# Building a helical binder against chloroplast ribosomal protein L9

The target is 50S ribosomal protein L9 from the chloroplast of a cryptophyte alga, a protein of the large ribosomal subunit. The sequence used here may be only one domain of it.

Target sequence: MAKAKKAGAGAADKVQVILKENVDGVGKANEVIEVNIGYYNNFLRPKALADIISDDEVEQVMVAKRKEELAQKKQEAEDLASAVKNLGDIVLLRKVGKGNQIFGSVTNKQVIEEVTKKSGGKVQLSAKMKWEIPEVSGLGEYTAYVQVHPEVTVGIRLVVKEQ

The binder is an 84-residue minibinder, mostly two long helices joined by a short turn.

Starting binder sequence: SNSNSSEESRREELIFIYANLEPAVAGMLIEVKKRKKEKEKEAEKASGEEKEEIEEEIEELEEIIKILRELLRRLRKIIKKLEQ

Predicted starting complex, target first:
Amino acid sequence: MAKAKKAGAGAADKVQVILKENVDGVGKANEVIEVNIGYYNNFLRPKALADIISDDEVEQVMVAKRKEELAQKKQEAEDLASAVKNLGDIVLLRKVGKGNQIFGSVTNKQVIEEVTKKSGGKVQLSAKMKWEIPEVSGLGEYTAYVQVHPEVTVGIRLVVKEQ
Amino acid sequence: SNSNSSEESRREELIFIYANLEPAVAGMLIEVKKRKKEKEKEAEKASGEEKEEIEEEIEELEEIIKILRELLRRLRKIIKKLEQ
């Protein structure tokens, strides 16, 4: 009379896999996860949802993901800078005193507000970015600069007109 | 100027620096692991004093791998903390 004992699949029986597609409750396509080897063999592998990867392949995947994230952030910043440039002149209306001297200052928050307004809310800049606002004391044309990314800075042409 | 904007800009620069450093460290780790495997194959073919010298080189490579793994782990932790 033979007593069959199943070898227990403990927590130490795990493998690293990369998902080929989104799997509800498990992860997203191209995500690296650690799963029980039984779960891989009985569910993920038969349905072609994942492949086993080595530690070296895991590091290569993580490096590639980091490089892609860096490139994506820069591309988003370049797209934002282009959208700002495509708005053209940002017009600021000010009351004028003697000698074309304006009332009030020009701040990054005011530039942000006008950019948001002109873009219909599609271009949103942040006061927390690095701004270079020229000293504006009269009517005329000025350029402000904002660094939207460590490698991307965009100029914003300001036209200060009488109200 | 606004101190919050300067602090946020510096944080973004640090994230950028560390995120670019991470792939470089990972590349060094991969290369050192490759060299260790090459030395392990040489050790299988060698004997006597030559084998002992190669095994000593393997131990040195293992120490370098340990250092690079720890550095990579710390870089990822720093990036994650800065992104919070």
């Amino acid at each position: 009379m033979a007593k069959a004992k199943k070898a227990g699949a403990g927590a130490a029986d795990k493998v690293q896999v990369i998902l080929k597609e989104n799997v509800d409750g498990v992860g997203k396509a191209n995500e690296v996860i650690e799963v029980n080897i039984g779960y891989y063999n009985n569910f993920l592998r038969p349905k072609a949802l994942a492949d086993i990867i080595s530690d070296d392949e895991v590091e290569q995947v993580m490096v590639a993901k980091r490089k892609e994230e860096l490139a994506q952030k820069k591309q988003e910043a370049e797209d934002l800078a282009s959208a700002v440039k495509n708005l053209g002149d940002i017009v600021l209306l000010r009351k004028v005193g003697k000698g074309n001297q304006i009332f009030g200052s020009v701040t990054n928050k005011q530039v942000i507000e006008e950019v948001t307004k002109k873009s219909g809310g599609k271009v949103q800049l942040s006061a927390k970015m690095k701004w270079e606002i020229p000293e504006v004391s009269g009517l005329g044309e000025y350029t402000a600069y904002v660094q939207v990314h460590p490698e991307v800075t965009v100029g914003i042409r300001l036209v200060v007109k009488e109200q | 100027s606004n101190s919050n904007s300067s602090e946020e800009s510096r944080r973004e620069e640090l994230i950028f620096i560390y995120a670019n450093l991470e792939p470089a460290v990972a590349g060094m780790l991969i290369e050192v692991k490759k060299r260790k495997k090459e030395k392990e194959k040489e050790a299988e073919k060698a004997s006597g004093e030559e084998k002992e010298e190669i095994e000593e080189e393997i131990e040195e490579l293992e120490e370098i791998i340990k250092i690079l793994r720890e550095l990579l782990r710390r870089l990822r932790k720093i990036i994650k903390k800065l992104e919070q």

The site on the target has two parts. One is a helix running from Asp55 to Lys73, acidic at its start (Asp55, Asp56, Glu59) and basic further along (Arg66, Lys67, Lys73), with Leu70 as a greasy spot. The other is a pair of strand segments, Lys130 to Ile133 and Gln147 to His149, with the loops beside them, including Lys128, Pro150 and Glu151. In the starting binder, Phe16 covers His149, Pro150 and Glu151, while Glu22 and Glu83 pair with Arg66. Lys33 and Arg76 reach the acidic end.

Structures and binding effects alike are computed here; nothing has been measured. The starting binder is the first working design, and each mutant is compared with the working design of its moment.

## Where the binder's first helix meets the strands

The first mutant carries Glu13Lys and Phe16Val. Under this pair, affinity for the target is predicted to go down by a large margin, so the working design stays. Both residues lie on the binder's first helix. Glu13 only grazes the target's Gln147 and Pro150, whereas Phe16 lies against His149, Pro150 and Glu151. With the replacements, the model no longer places the binder with confidence. Valine is smaller than phenylalanine and not aromatic, which probably costs cover over His149 and Pro150, though the two changes can't be separated.

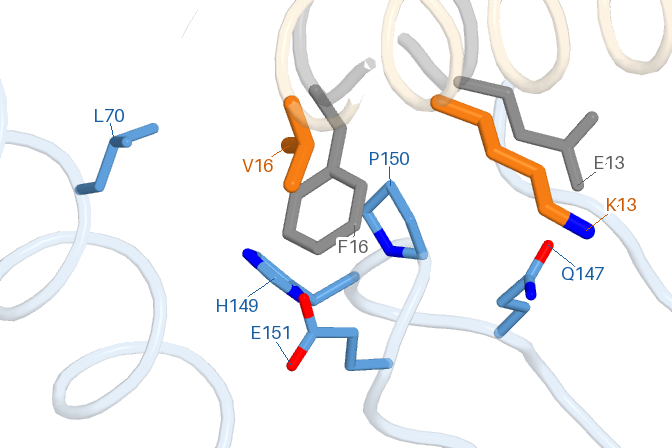
Glu13Lys and Phe16Val near target residues Gln147, His149, Pro150 and Glu151, with the old side chains in gray, the new ones in orange and the target's residues in blue. Throughout, dashed lines are the polar contacts of just the one model drawn; only those that persist from model to model count as bonds in the text.

Another mutant combines Ser9Trp, Phe16Ser and Lys51Arg. This binder is predicted to stick to the target worse than the working design, which is kept. Ser9, near the start of the first helix, touches only the target's Lys130; Trp9 spreads over Met129, Lys130, Gln147, His149 and Pro150. Ser16, however, keeps only Pro150 of the three residues Phe16 covered. Position 51, on the second helix, has no lasting contact either way. A likely reading is that the small, polar Ser16 gives up more than the large Trp9 brings, but the mutant doesn't isolate either.

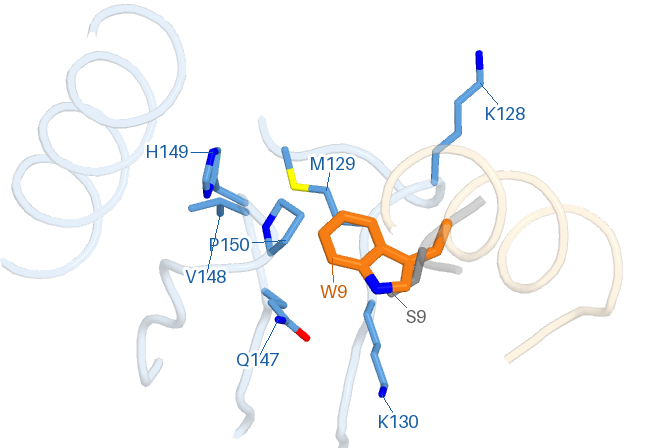
Ser9Trp near target residues Met129, Lys130, Gln147, His149 and Pro150.

## Around Leu70 and Arg66

Ala19Leu and Glu83Trp come together in this mutant. The pair is expected to weaken binding severely, and the working design is unchanged. Ala19, midway along the first helix, sits against the target's Leu70. Glu83, at the far end of the second helix, forms a salt bridge with Arg66. After the change neither contact can be read, because the predicted complex loses its definite arrangement. Tryptophan has no charge to offer Arg66, which may explain part of the loss; the bulkier Leu19 may matter too.

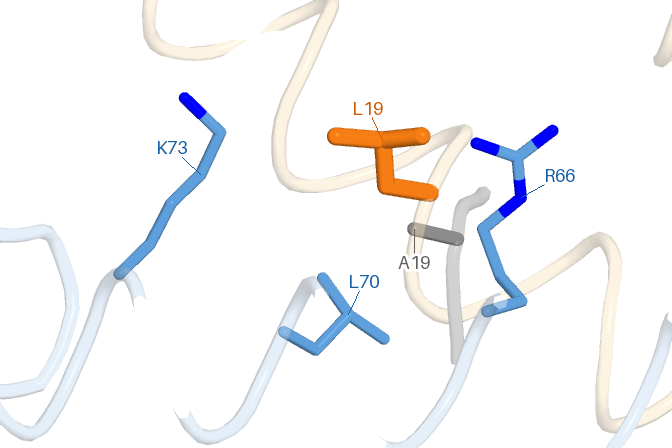
Ala19Leu near target residues Arg66, Leu70 and Lys73.

The next mutant has Phe16Gln and Arg35Glu. If the working design undergoes both, its complex with the target is predicted to form far less readily, and neither is carried forward. Arg35, on the first helix, has no steady partner on the target, so the known contact at stake is Phe16 against His149, Pro150 and Glu151. The model finds no dependable placement for the mutant. Glutamine is polar and lacks an aromatic ring, so it is probably a poor stand-in there, although the charge reversal at position 35 may also contribute.

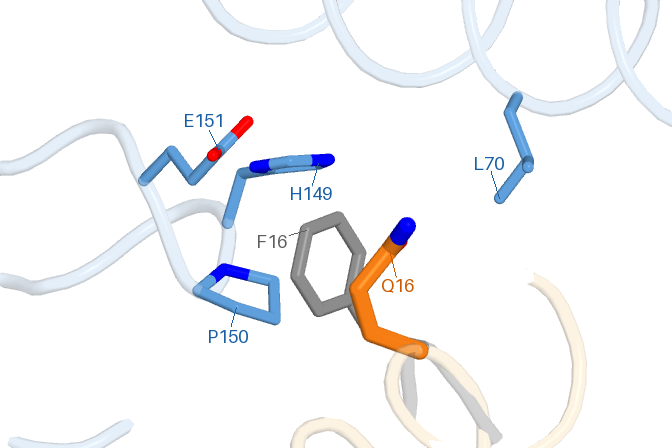
Phe16Gln, laid onto the earlier design's pose, near target residues Leu70, His149, Pro150 and Glu151.

Here Glu22Ile is joined by Ile79Met. By prediction, this variant should bind the target far less tightly than the working design, which therefore stands. Both positions meet the target's Arg66: Glu22, on the first helix, through contact and a salt bridge, and Ile79, on the second, through nonpolar contact. The mutant's binding arrangement is left unresolved. Isoleucine can't pair with a positive charge, so losing the acid beside Arg66 is a plausible cause, with the share owed to Met79 unknown.

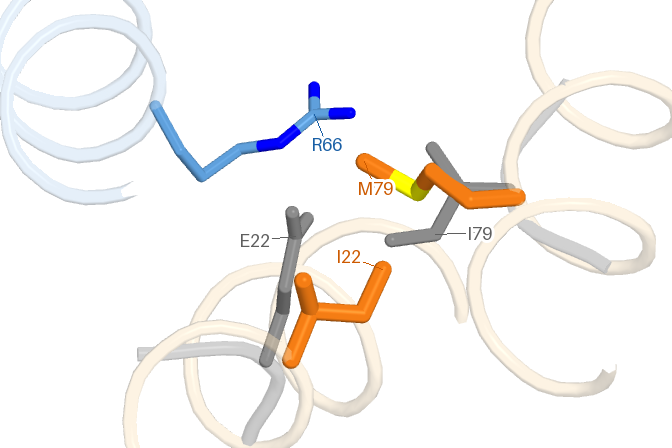
Glu22Ile and Ile79Met, laid onto the earlier design's pose, near target residue Arg66.

This mutant pairs Glu12Lys with Ala19Leu. Predicted affinity for the target goes down sharply, and the working design is retained. Glu12, on the outer part of the first helix, has just a slight contact with the target's Pro150, while Ala19 rests against Leu70. Once again the model can't settle where the binder sits. Leucine is larger than alanine and may not fit easily beside Leu70, but Glu12Lys also reverses a charge, so the blame can't be assigned.

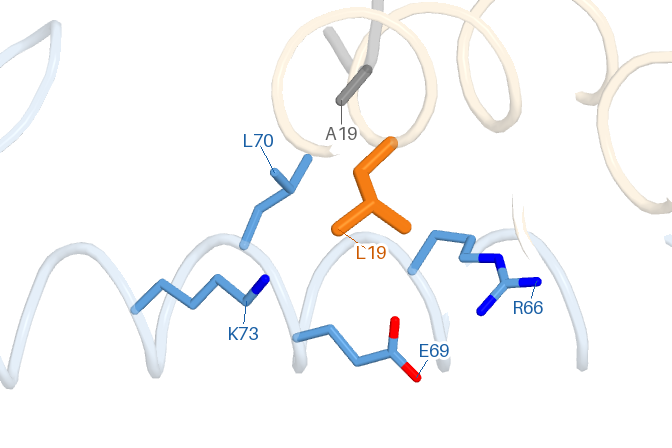
Ala19Leu near target residues Arg66, Glu69, Leu70 and Lys73.

The replacements in this mutant are Lys37Arg and Ile79Met. The binder bearing them is predicted to stick to the target much worse than the working design, and both are dropped. Lys37, toward the end of the first helix, has no steady target contact in this working design; Ile79 lies against Arg66. The predicted pose becomes uncertain. Both replacements are conservative, one keeping a positive charge and the other a nonpolar side chain, and the contacts don't explain so large a fall.

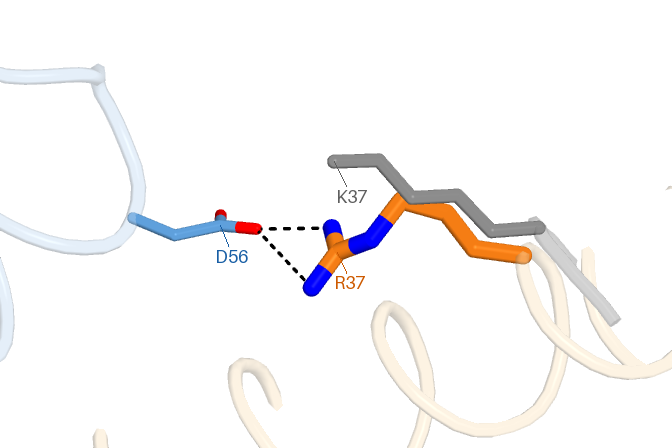
Lys37Arg near target residue Asp56.

Ala19Val and Leu72Phe make up the following mutant. Together they are expected to weaken binding by a wide margin, leaving the working design in place. Ala19 touches the target's Leu70, and Leu72, on the second helix, comes only marginally within reach of Glu59. The mutant yields no reliable picture of the complex. Both new side chains are bulkier than the old ones, so crowding is a reasonable guess, at either position or both.

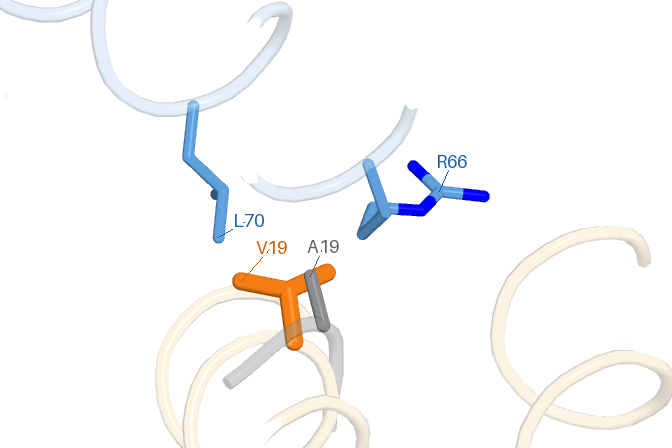
Ala19Val near target residues Arg66 and Leu70.

## From the strands to the acidic end of the target helix

This mutant brings Ser3Phe, Ser9Phe and Lys33Leu. If the working design undergoes all three, its complex with the target is predicted to form more readily, and the triple mutant becomes the new working design. Ser9 met only Lys130; Phe9 reaches Met129, Lys130, Gln147, His149 and Pro150. At the other end of the first helix, Leu33 gives up Lys33's salt bridge with Asp56 but lies against Asp55 and Asp56. Phe3, in the binder's short N-terminal strand, has no steady contact. Elsewhere, Leu29 now meets Glu59 and Arg69 pairs with Asp55. The broad aromatic contact of Phe9 probably helps, but the gain belongs to the set.

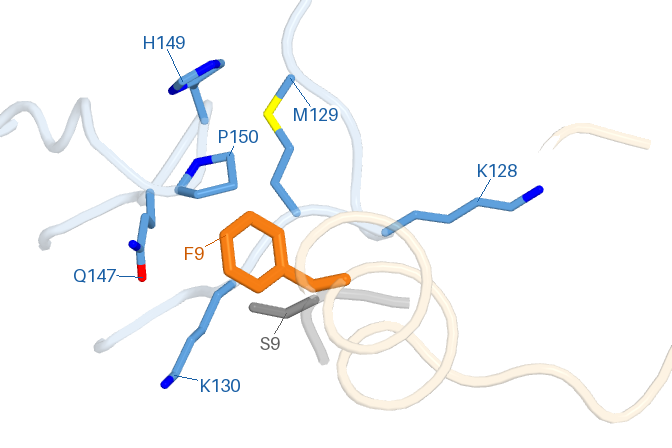
Ser9Phe near target residues Met129, Lys130, Gln147, His149 and Pro150.

On this new background come Asn4Ser and Lys34Arg. By prediction, the variant should bind the target about as well as the working design, so it isn't carried forward. Asn4, in the N-terminal strand, has no steady contact, while Ser4 makes a hydrogen bond between its own backbone and that of the target's Trp131. Lys34, on the first helix, skims Asp56 and Gln60; Arg34 forms a salt bridge with Asp56. Lysine and arginine carry the same charge, which may be why the second change matters little. The added contacts don't translate into a predicted gain.

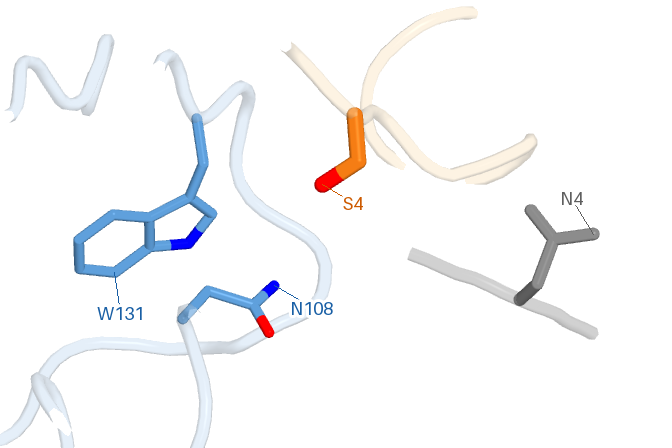
Asn4Ser, with the old binder laid onto the new pose, near target residues Asn108 and Trp131.

## The N-terminal loop and the length of the first helix

Ser5Ala, Phe9Met and Ala19Gly are combined here. Under them, predicted affinity for the target goes down, and the working design holds its place. Ser5, in the loop before the first helix, uses its side chain to hydrogen-bond the backbone of the target's Ala127 and also touches Lys128; Ala5 keeps neither contact. Met9 retains only Lys130 from Phe9's wide footprint, and Gly19 has only a light touch on Arg66 and Leu70. Each new side chain offers less of what was there, whether polarity, aromatic surface or size, so the loss is probably shared in proportions that can't be told.

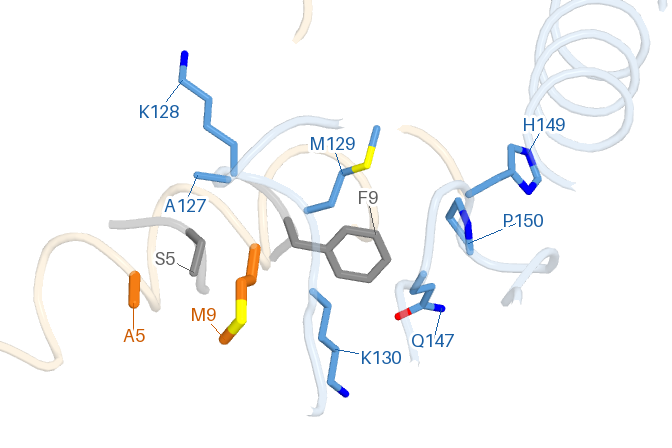
Ser5Ala and Phe9Met near target residues Ala127, Lys128, Met129, Lys130, Gln147, His149 and Pro150.

A further mutant holds Glu8Ala, Ala19Met and Glu22Ser. It is predicted to stick to the target far worse than the working design, which remains. All three positions are on the first helix: Glu8 lies against the target's Lys128, Ala19 against Leu70, and Glu22 touches and pairs with Arg66. The replacements leave the model without a trustworthy pose. Serine has no charge with which to hold Arg66, a probable contributor, though the other two changes confound it.

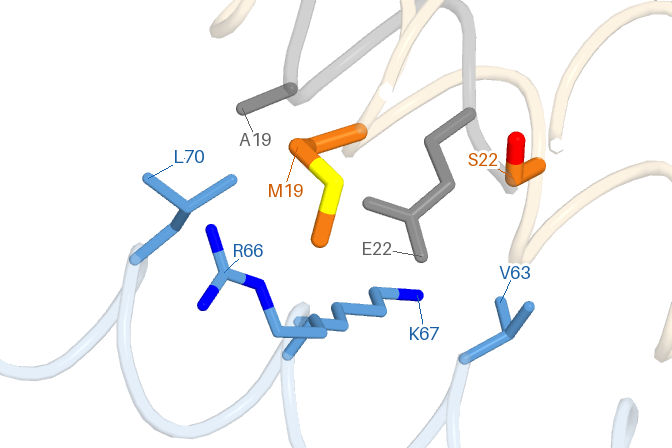
Ala19Met and Glu22Ser near target residues Val63, Arg66, Lys67 and Leu70.

This time the changes are Phe9Leu, Ile30Tyr and Lys37Tyr. The trio is expected to weaken binding greatly, and none of it is kept. In the working design Phe9 spans the strand residues from Met129 to Pro150, Ile30 rests on the target's Glu59 and Gln60, and Lys37 now forms a salt bridge with Asp56. The mutant's placement on the target becomes doubtful. Tyrosine lacks lysine's positive charge, so the pairing with Asp56 is probably lost, but the other two changes could weigh as much.

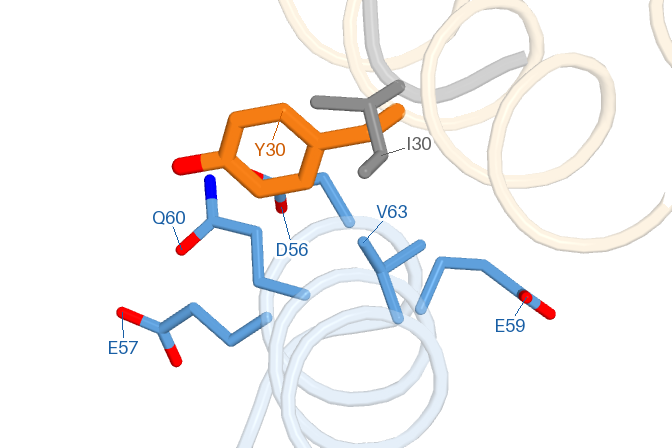
Ile30Tyr, laid onto the earlier design's pose, near target residues Asp56, Glu59, Gln60 and Val63.

## Arg66 and its flanks

Pro23Ile and Lys77Arg are introduced together. If the working design undergoes both, its complex with the target is predicted to form far more readily, and the double mutant becomes the working design. Pro23, on the first helix, touches the target's Arg66 and Lys67, and Ile23 touches the same two. Position 77, on the second helix, has no steady contact before or after. Ala19 now also meets Arg66. These contacts hardly account for so large a gain. Proline fits poorly inside a helix and isoleucine fits well, which may be part of the answer.

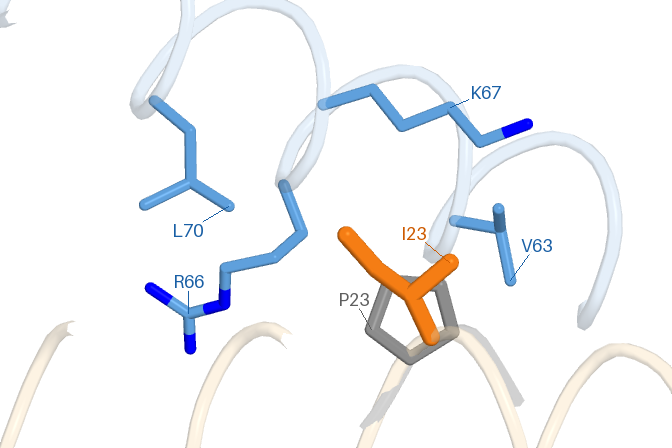
Pro23Ile near target residues Val63, Arg66, Lys67 and Leu70.

Asn2Leu, Glu8Gln and Arg69Lys form the next set. By prediction, this variant should bind the target about as well as the working design, which is left as it is. Leu2, at the N-terminus, loses a faint contact with the target's Ile133. Gln8 still lies against Lys128, and Lys69, on the second helix, still pairs with Asp55. Lysine keeps arginine's positive charge, which fits the unchanged salt bridge and probably the level outcome.

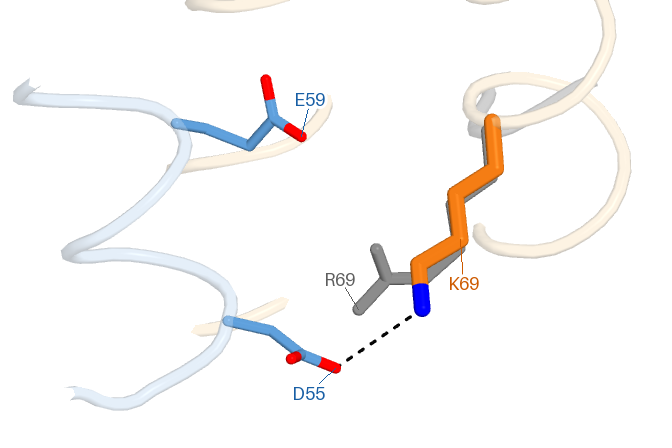
Arg69Lys near target residues Asp55 and Glu59.

Ser6His, Ile30Val and Lys37Glu are tested as a group. Under them, predicted affinity for the target goes down, and the working design is kept. Ser6, in the N-terminal loop, hydrogen-bonds through its side chain to the backbone of the target's Lys128; His6 has no steady contact. Val30, shorter than Ile30, keeps Gln60 but loses Glu59. Glu37 loses the salt bridge with Asp56, and two negative charges there would be expected to repel, a likely part of the loss.

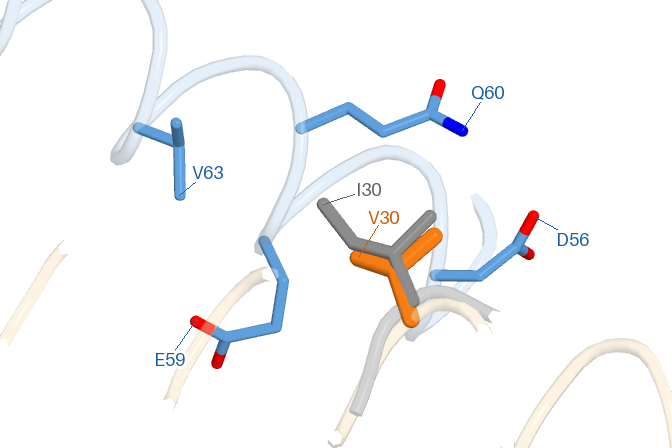
Ile30Val near target residues Asp56, Glu59, Gln60 and Val63.

## The best design and what this target wants

The overall best is the working design that gained Pro23Ile and Lys77Arg on top of Ser3Phe, Ser9Phe and Lys33Leu. It is predicted to bind far better than the starting binder, with a confidently modelled interface.

Best binder sequence: SNFNSSEEFRREELIFIYANLEIAVAGMLIEVLKRKKEKEKEAEKASGEEKEEIEEEIEELEEIIKILRELLRRLRRIIKKLEQ

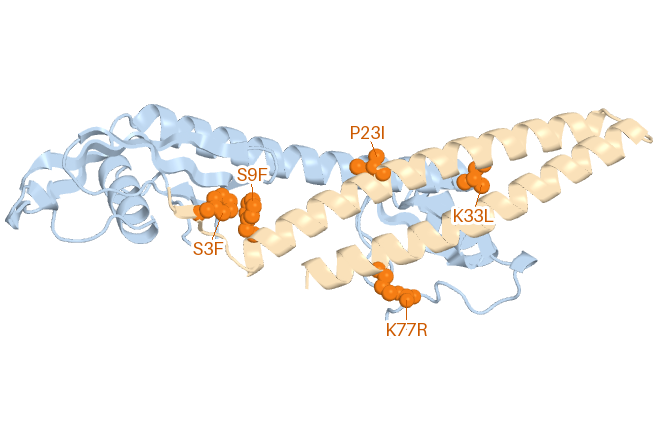
The whole final complex, with the target in pale blue, the binder in pale orange and the side chains that differ from the start as orange spheres.

The predictions favor a binder that treats the two parts of the site differently. Against the strands and their loops, they favor aromatic side chains at positions 9 and 16. Phe9 covers Met129, Lys130, Gln147 and His149, and Phe16 covers His149, Pro150 and Glu151. Valine, serine and glutamine at position 16 all appear in weaker mutants, though never alone. Trp9 makes contacts as broad as Phe9's, but was seen only alongside the loss of Phe16. In the loop before the helix, Ser5 and Ser6 are best left small and polar.

Around Arg66, the predictions favor acids at 22 and 83 and isoleucine at 23 and 79. Position 19 seems to want alanine: leucine, valine, methionine and glycine all accompany losses, so both larger and smaller side chains look risky beside Leu70. At the acidic end of the target helix, basic residues suit 37, 69 and 76, where they pair with Asp56, Asp55 and Glu59, while Leu33 and Ile30 add nonpolar contact.

What to avoid is an uncharged residue in place of Glu22 or Glu83, an acid facing Asp56, and a small or polar residue in place of Phe16. Some positions look forgiving: Ser4, Gln8, Arg34 and Lys69 all appear in mutants predicted to hold level. Because every mutant carried more than one replacement, these are preferences to test singly, not settled rules.